# Tuning a minibinder against a histidine kinase

The target was a histidine kinase, possibly a single domain of it: MGNADPFVAIVDDDESVGRAIRRLLRSAGIGADTYLSGDAFLDTLSSMPSYRPDCVILDIQMPGLNGLDVQQRLKGSGIPVIVITAHDDVAVRSQALASGAFGYLCKPFDDSLLIRTVQAALGIAPSP

The starting design was a 68-residue minibinder: NPSSSESFAALMRRLRRAAQNGNARDYRRVLRELRRLASPEQRKELRRFEKFLRERYPDEFEDIFEDQ

Co-folded model of the target and the binder:
Amino acid sequence: MGNADPFVAIVDDDESVGRAIRRLLRSAGIGADTYLSGDAFLDTLSSMPSYRPDCVILDIQMPGLNGLDVQQRLKGSGIPVIVITAHDDVAVRSQALASGAFGYLCKPFDDSLLIRTVQAALGIAPSP
Amino acid sequence: NPSSSESFAALMRRLRRAAQNGNARDYRRVLRELRRLASPEQRKELRRFEKFLRERYPDEFEDIFEDQ
Repeated sequence: MGNADPFVAIVDDDESVGRAIRRLLRSAGIGADTYLSGDAFLDTLSSMPSYRPDCVILDIQMPGLNGLDVQQRLKGSGIPVIVITAHDDVAVRSQALASGAFGYLCKPFDDSLLIRTVQAALGIAPSP
Repeated sequence: NPSSSESFAALMRRLRRAAQNGNARDYRRVLRELRRLASPEQRKELRRFEKFLRERYPDEFEDIFEDQ
């Protein structure tokens, strides 16, 4: 039995990117919360243990605590992570995938690909 | 226990959705159920979560939170 009212956490230091992804997901009926840093996201998780996003979209190119560090801290949580990046680095891609990323997408990505990847992570069948 | 923990977390998701949509009636209904289910620790968590939602959805919450 899947979660009723699934939602996604979007972690990206670019506010406009977070807003755009949230609007895109909303058009597919998927709720999302945005975070401008990995630290803000991890602080939220630690202070509210019952707050559990069903998927995390995570930009690995953030100042401070980068997305790979956040991914490592989410390891073992069972929460699928979709990594996004503006700069496709082979070493970073390999590390993200080896750490168990559910998906890896370079910006700018196709809107339908992002939605389908999130739906798959949530266990939601795409609409015909 | 999985049903009790799942119910609190599931209601937290519904509270978040109600907040995002500005649905005051659903928000209050879900909050009442959360308060009924909550352990003392979960009540502290719930207070933090309400603050989190007010900060994230202030326009949607104007009527829900009644400034006072």

All structures and binding outcomes here were computed; none was measured.

## The edge of helix 1

In round 1, R14N was expected to weaken binding relative to the starting design, which therefore remained the reference, the best design so far and the basis for each new variant. Binder Arg14 had only grazed target Asp5, and asparagine made no lasting contact. Nearby, binder Met12, Arg13 and Arg16 lost their packing against target Tyr51, Asn3 and Asp33, respectively. A peripheral residue may thus matter through its neighbours.

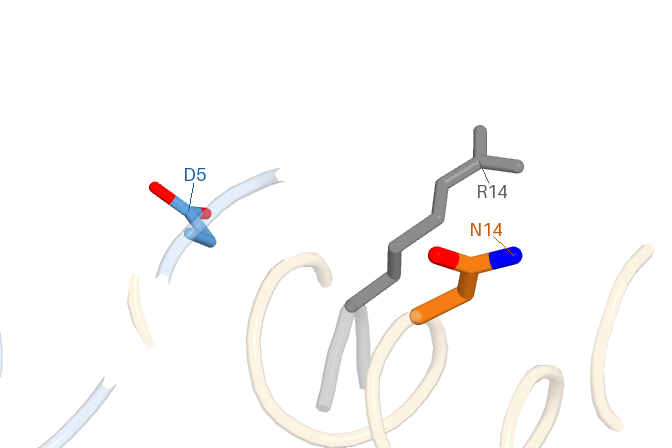
R14N beside target Asp5, with the old side chain in gray, the new one in orange and the target in blue. Throughout, dashed lines are the polar contacts of just the one model drawn; the discussion ignores those that don't recur across predictions.

## Helix 3 and the loop after it

In round 2, the predicted effect of R48L+F49Y+Y57F on binding was negative. The binder's Leu48 still lay against target Met48 but could not replace arginine's hydrogen bond to the backbone of target Ser47. Binder Tyr49 kept the packing on target Met48 and Tyr51, while Phe57, lacking a hydroxyl, lost the loop's hydrogen bond to target Asp33. The missing polar contacts may have contributed, though no mutation could be singled out.

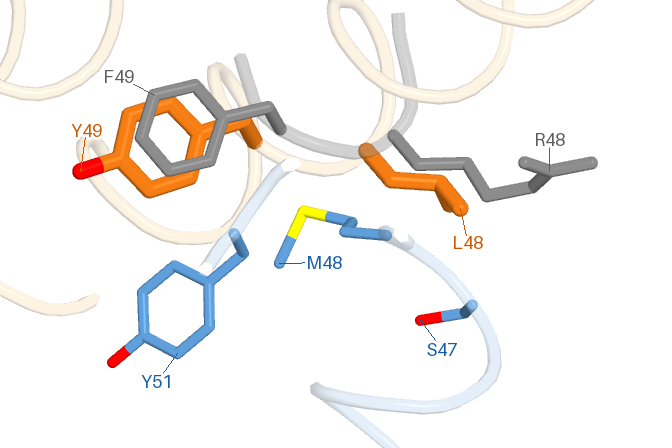
F49Y and R48L with target Ser47, Met48 and Tyr51.

Round 3 tried R56P, which made the binder bind worse in the prediction. Arg56, on binder helix 3, had hydrogen-bonded to the backbone of target Thr34 and rested against target Tyr35; proline did neither. Contacts appeared elsewhere, including a salt bridge from binder Glu60 to target Arg22, but apparently did not compensate. Proline cannot donate a hydrogen bond and may also have distorted the helix.

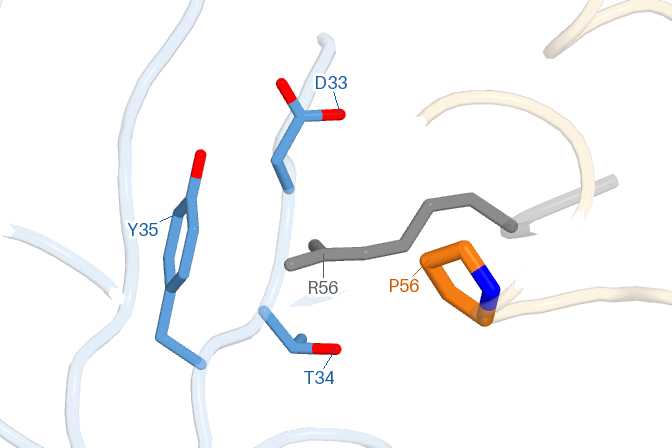
R56P with target Asp33, Thr34 and Tyr35.

Bearing the R56Q mutation in round 4, the binder was predicted to bind more strongly. Glutamine kept the bond to the target's Thr34 backbone, packed against its Asp33 instead of Tyr35, and added a hydrogen bond to its Arg22. Binder Arg13 also gained a bond to the backbone of target Asp5. A neutral amide both donates and accepts hydrogen bonds, so it probably suited the neighbourhood of Arg22 better than another positive charge. This variant became the reference.

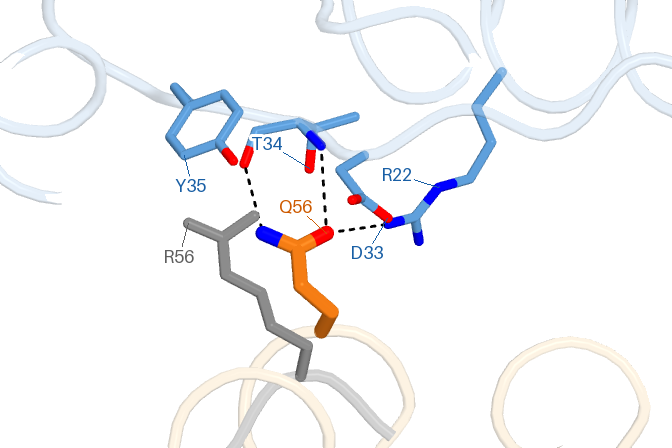
R56Q with target Arg22, Asp33, Thr34 and Tyr35.

Round 5 flagged F49N as probably far looser than the new reference in modelled binding. Phe49, on binder helix 3, had nestled against target Met48 and Tyr51, whereas asparagine reached only the methionine. Binder Met12 also lost touch with target Ser50. A small polar group was presumably a poor substitute for a ring on this hydrophobic patch.

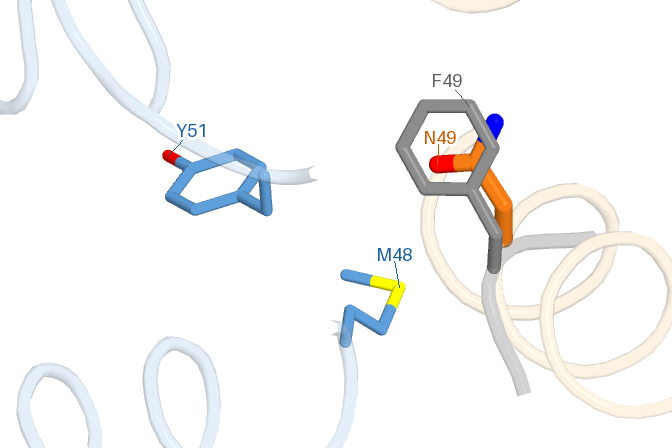
F49N with target Met48 and Tyr51.

## Polar contacts across the binding face

In round 6, R14K+R16K+Q20H was expected to weaken binding greatly. The variant could not be placed reliably on the target, so its contacts were unknown. Of these helix 1 residues, Arg14 and Gln20 had been marginal, while Arg16 had packed against target Phe7 and formed a salt bridge with target Asp33. The lysines preserved the charges, which suggested that charge alone was insufficient, although the histidine may also have interfered.

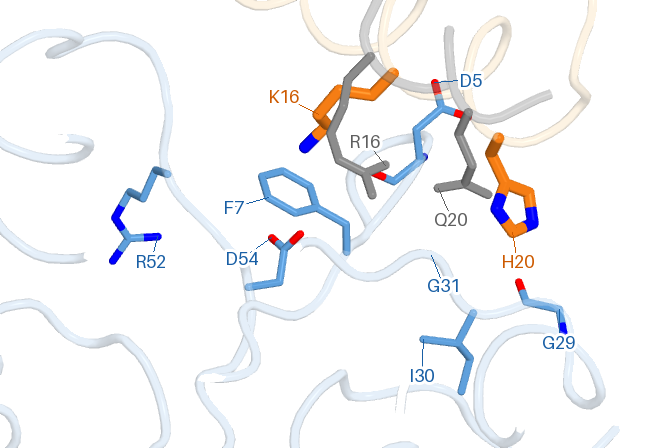
R16K and Q20H laid onto the earlier design's pose, near target Asp5, Phe7, Gly31 and Asp54.

The computed effect of N21W+Q56E+Y57T in round 7 was strongly negative. No dependable bound structure emerged. In the reference, binder Gln56 and Tyr57 both contacted target Asp33, and the tyrosine also bonded to the backbone of target Ala32. Glutamate may have repelled the aspartate, and threonine may have been too short to reach it. Tryptophan also added bulk where binder Asn21 had just brushed target Arg26.

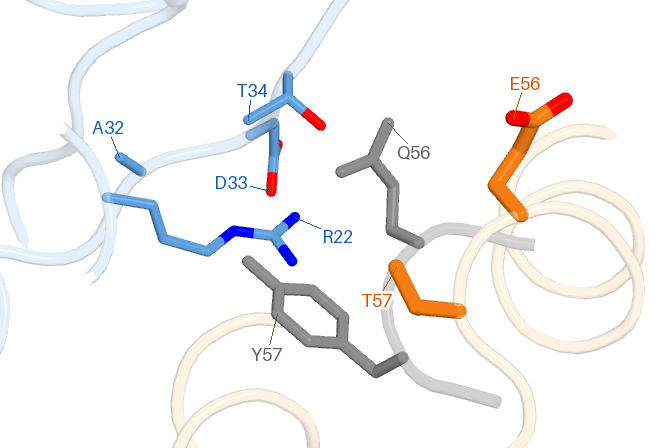
Q56E and Y57T laid onto the earlier design's pose, with target Arg22, Ala32, Asp33 and Thr34.

Round 8 brought Q20Y+E45T+R48Y, which made predicted binding much worse. The binder's placement became uncertain. Its Gln20 had been peripheral, but its Glu45 and Arg48 had gripped the target stretch from Ser47 to Ser50, with the glutamate bonding to both the side chain and backbone of Ser50. A short, branched threonine and a rigid tyrosine may have been unable to reproduce that grip.

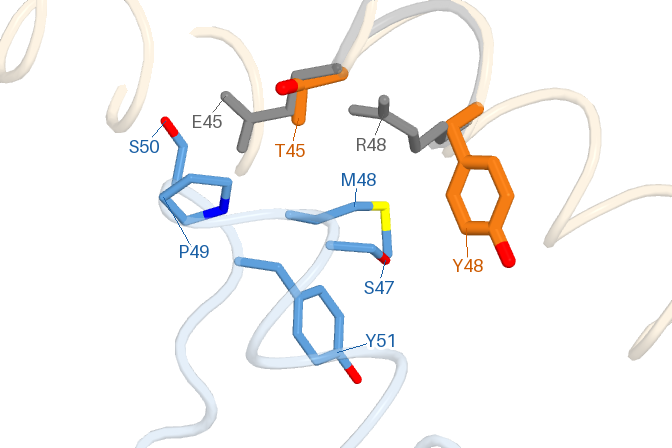
E45T and R48Y laid onto the earlier design's pose, along target Ser47 to Tyr51.

Bearing R13H+N21F+Y57R in round 9, the binder was expected to bind far less strongly. Its new contacts could not be modelled with confidence. Binder Arg13 had formed a salt bridge with target Asp54, lain against target Phe7 and bonded to the target backbone at Asp5 and Arg52. Histidine, shorter and mostly neutral, probably could not do all this, though the other mutations may have shared the blame.

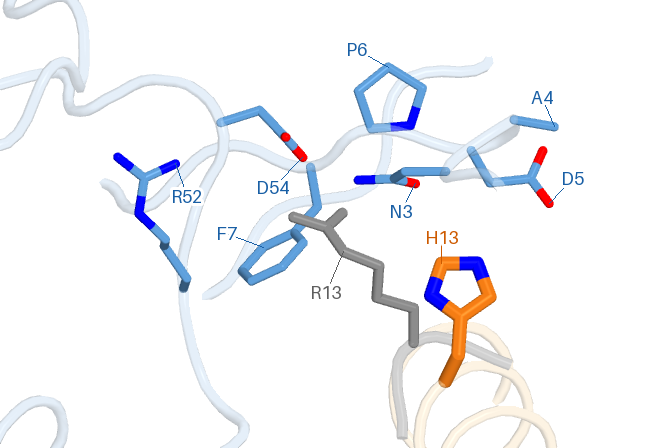
R13H with target Asp5, Phe7, Arg52 and Asp54.

## Helix 1 beside target Ser50

Round 10 marked M12A as probably much looser than the reference, by prediction. Binder Met12 had leaned on target Ser50, and alanine held no persistent contact. That small loss did not fully explain so large an effect. Methionine's long hydrophobic chain may also have supported the binder's own fold.

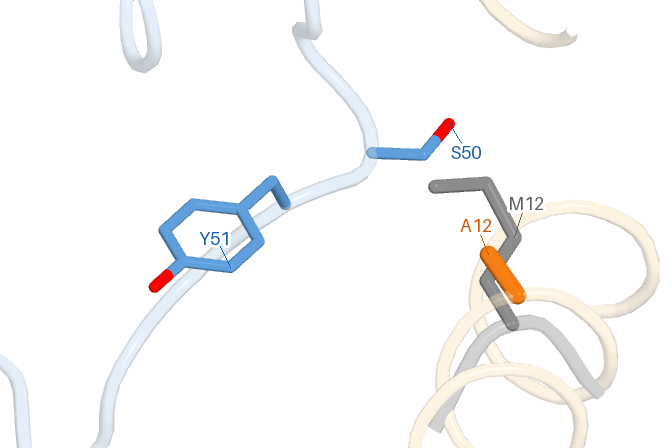
M12A with target Ser50 and Tyr51.

In round 11, A9L was expected to weaken binding. Binder Ala9 had scarcely reached target Ser50, while the larger leucine settled against it. The contacts did not explain the decline, a reminder that added packing need not improve a design.

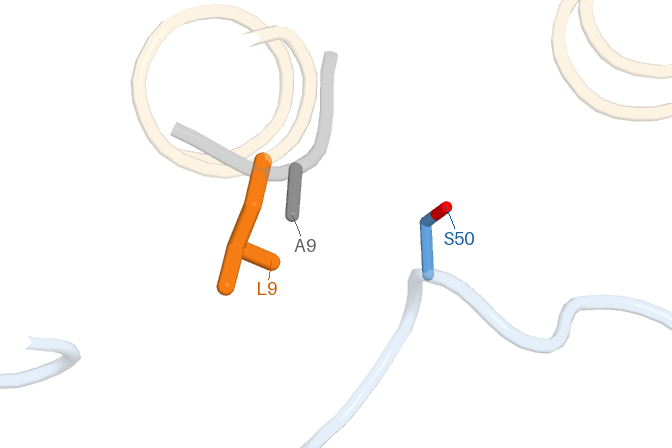
A9L with target Ser50.

## The arginines of helix 1 and the face of helix 3

In round 12, the modelled effect of R13N+E45Q+Y57W was sharply negative. There was no trustworthy complex to inspect. Asparagine removed the charge that binder Arg13 had offered target Asp54, glutamine neutralised the residue facing target Ser50, and tryptophan replaced the tyrosine that had bonded to target Asp33. Any of these could have contributed.

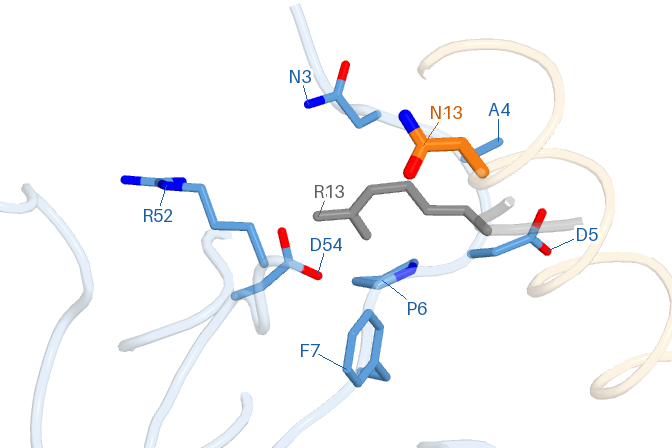
R13N laid onto the earlier design's pose, with target Asp5, Phe7, Arg52 and Asp54.

R16M, in round 13, made the binder bind far worse in the computation. This mutation alone left it without a reliable position on the target. Methionine is long enough that it might have packed against target Phe7, as binder Arg16 had, but it cannot form a salt bridge with target Asp33. Together with round 6, this pointed to a need for arginine's broad, charged guanidinium group.

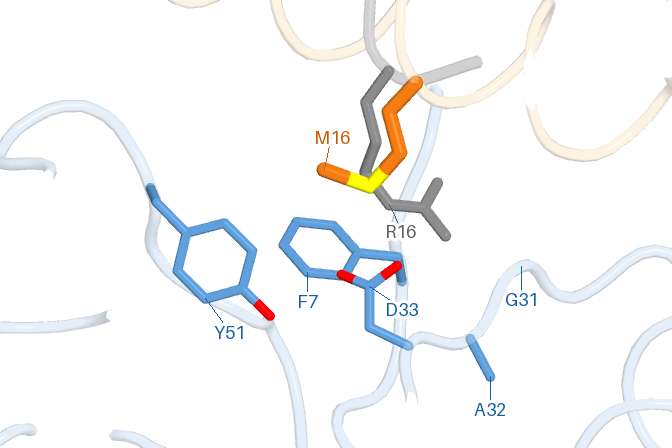
R16M with target Phe7, Gly31, Ala32 and Asp33.

Carrying M12Q+R48L+F52R in round 14, the binder was predicted to bind much less strongly. Its Phe52 had sat among target Asp33, Tyr35, Thr44, Met48 and Tyr51; arginine kept only the packing on Met48 and hydrogen-bonded to Tyr35. Binder Gln12 merely skimmed the target, and Leu48 again lost the bond to target Ser47. A new bond from binder Arg17 to the backbone of target Gly29 apparently could not offset these losses.

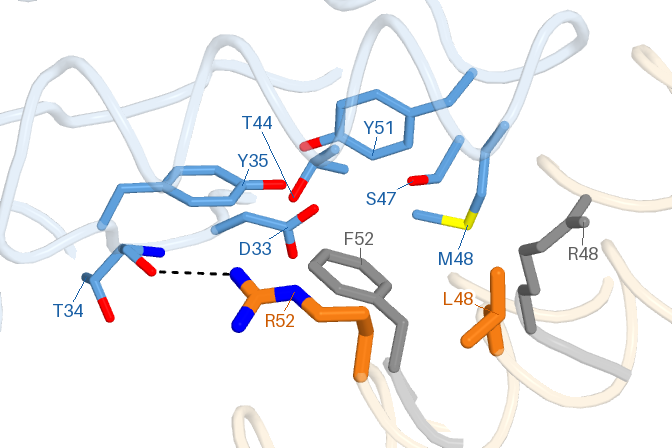
F52R and R48L with target Asp33, Tyr35, Thr44, Ser47, Met48 and Tyr51.

In round 15, the prediction flagged R13Q as probably far looser than the reference. Binder Gln13 still touched target Phe7, but the salt bridge to target Asp54 and the bonds to the target backbone at Asp5 and Arg52 were gone. Because the mutation came alone, it gave good grounds to infer that this position depended on arginine's charge and reach.

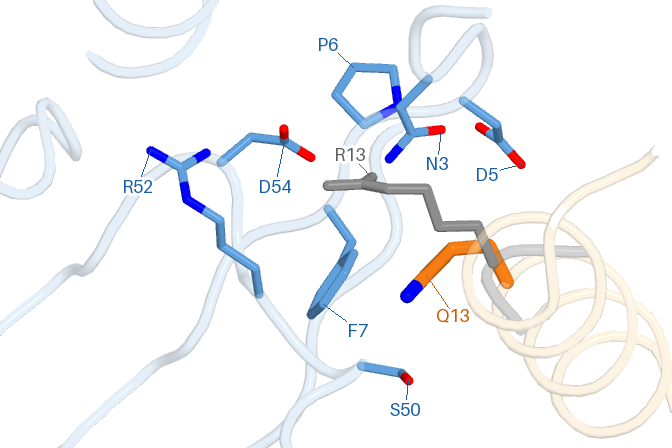
R13Q with target Asp5, Phe7, Arg52 and Asp54.

In round 16, R13S+E45Q+Q56A was expected to weaken binding severely. The modelled complex was too uncertain to interpret. Serine lacked the length and charge of binder Arg13, and alanine lacked the amide that binder Gln56 had presented to target Arg22 and Thr34. Given round 15, losing the arginine might have been enough, and the role of E45Q stayed unclear.

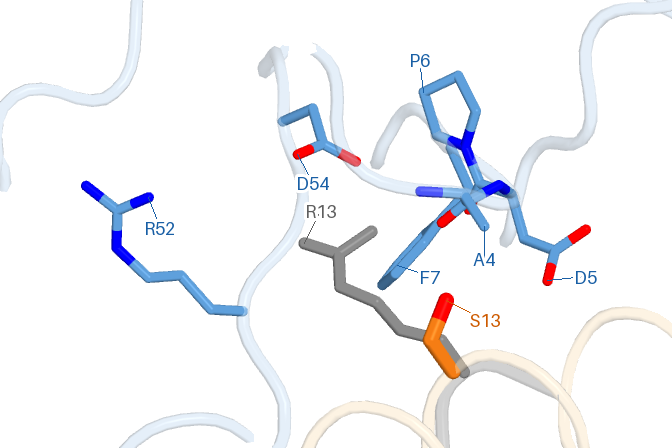
R13S laid onto the earlier design's pose, with target Asp5, Phe7, Arg52 and Asp54.

The predicted effect of R17N+E45Q+F52M in round 17 was negative. Binder Asn17 stayed against target Asp5 but lost the salt bridge, and binder Met52 retained only target Tyr51 from the ring's former partners. Binder Gln45 preserved the glutamate's packing and its hydrogen bonds to target Ser50. The contacts therefore made the other two mutations the likelier causes.

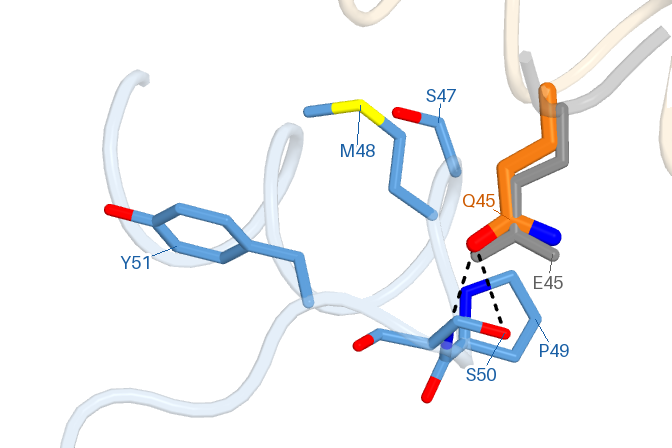
E45Q with target Met48, Pro49 and Ser50.

Round 18 tested F8T+M12L+F52V, which made computed binding far worse. No convincing arrangement on the target was found. Binder Phe8 and Met12 had both rested on target Ser50, while binder Phe52 had covered the patch around target Tyr35 and Tyr51. Shorter, branched side chains may have left gaps there, and threonine and valine also tend to be unfavorable in helices.

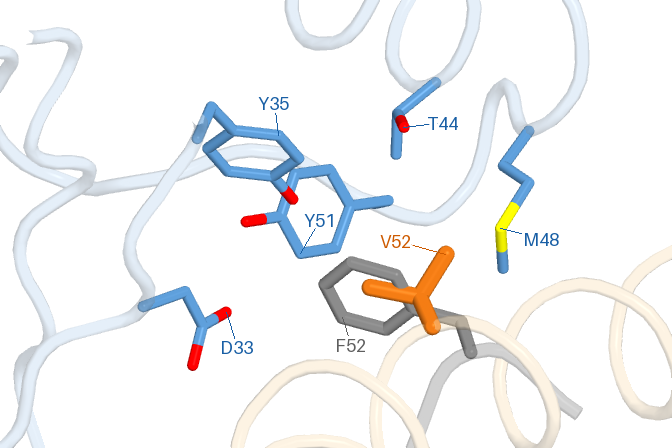
F52V with target Asp33, Tyr35, Thr44, Met48 and Tyr51.

Bearing R47K+F52H+Y57F in round 19, the binder was predicted to bind more strongly, and all three mutations were kept. Binder His52 lost contact with target Thr44 but held a ring against target Tyr35, Met48 and Tyr51 while hydrogen-bonding to target Asp33. Binder Phe57 gave up the bonds to target Ala32 and Asp33 and lay against target Arg22. Binder position 47 made no stable contact before or after. Elsewhere, binder Arg16 gained a bond to the backbone of target Ala32, and binder Glu60 a salt bridge with target Arg26.

Y57F had also been part of the losing set in round 2. Here histidine may have taken over the bond to target Asp33, making the tyrosine hydroxyl dispensable, but no variant isolated that effect.

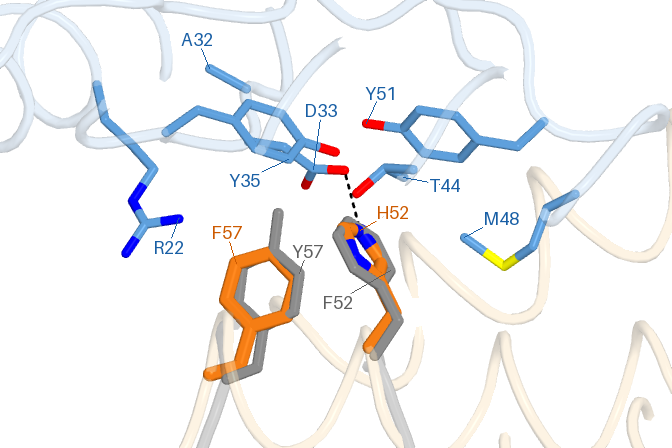
F52H and Y57F with target Arg22, Asp33, Tyr35, Met48 and Tyr51.

## The whole interface

The best design overall carried R47K+F52H+R56Q+Y57F. It was predicted to bind far better than the starting design, and its interface was modelled with confidence.

Its sequence was: NPSSSESFAALMRRLRRAAQNGNARDYRRVLRELRRLASPEQRKELKRFEKHLREQFPDEFEDIFEDQ

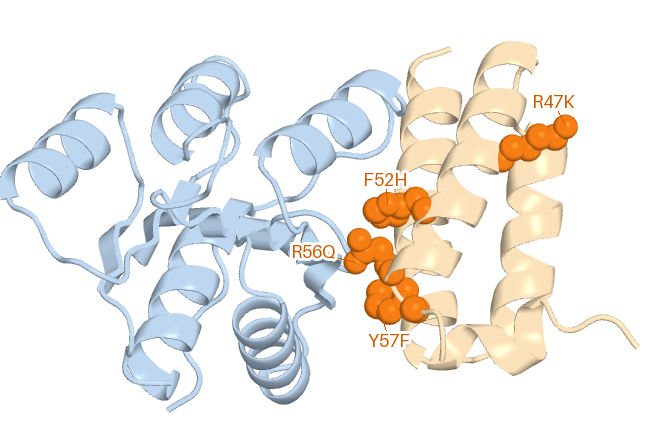
The whole final complex, with the target in pale blue, the binder in pale orange and the side chains that differ from the start as orange spheres.

On binder helix 1, the predictions favored arginines facing the target's aspartates: Arg13 for Asp54, Arg16 for Asp33 and, less certainly, Arg17 for Asp5. Beside target Ser50, they favored a long methionine at binder position 12 and a small alanine at 9, with Phe8 also packing there.

On binder helix 3, they favored rings at positions 49 and 52 against target Met48 and Tyr51, with phenylalanine at 49 and, in the best combination, a hydrogen-bonding histidine at 52 accompanied by Phe57 in the loop. Position 56 did best with a neutral amide linking target Arg22 and Thr34. The binder's long polar Glu45 and Arg48 bonded to target Ser50 and Ser47, although neither was tested alone.

The predictions argued against replacing binder Arg13 or Arg16, shrinking Met12, trading the helix 3 rings for non-aromatic side chains, or placing leucine at 9, asparagine at 14 or proline at 56. They favored keeping the salt bridges and aromatic packing while refining the hydrogen bonds around target Arg22 and Asp33.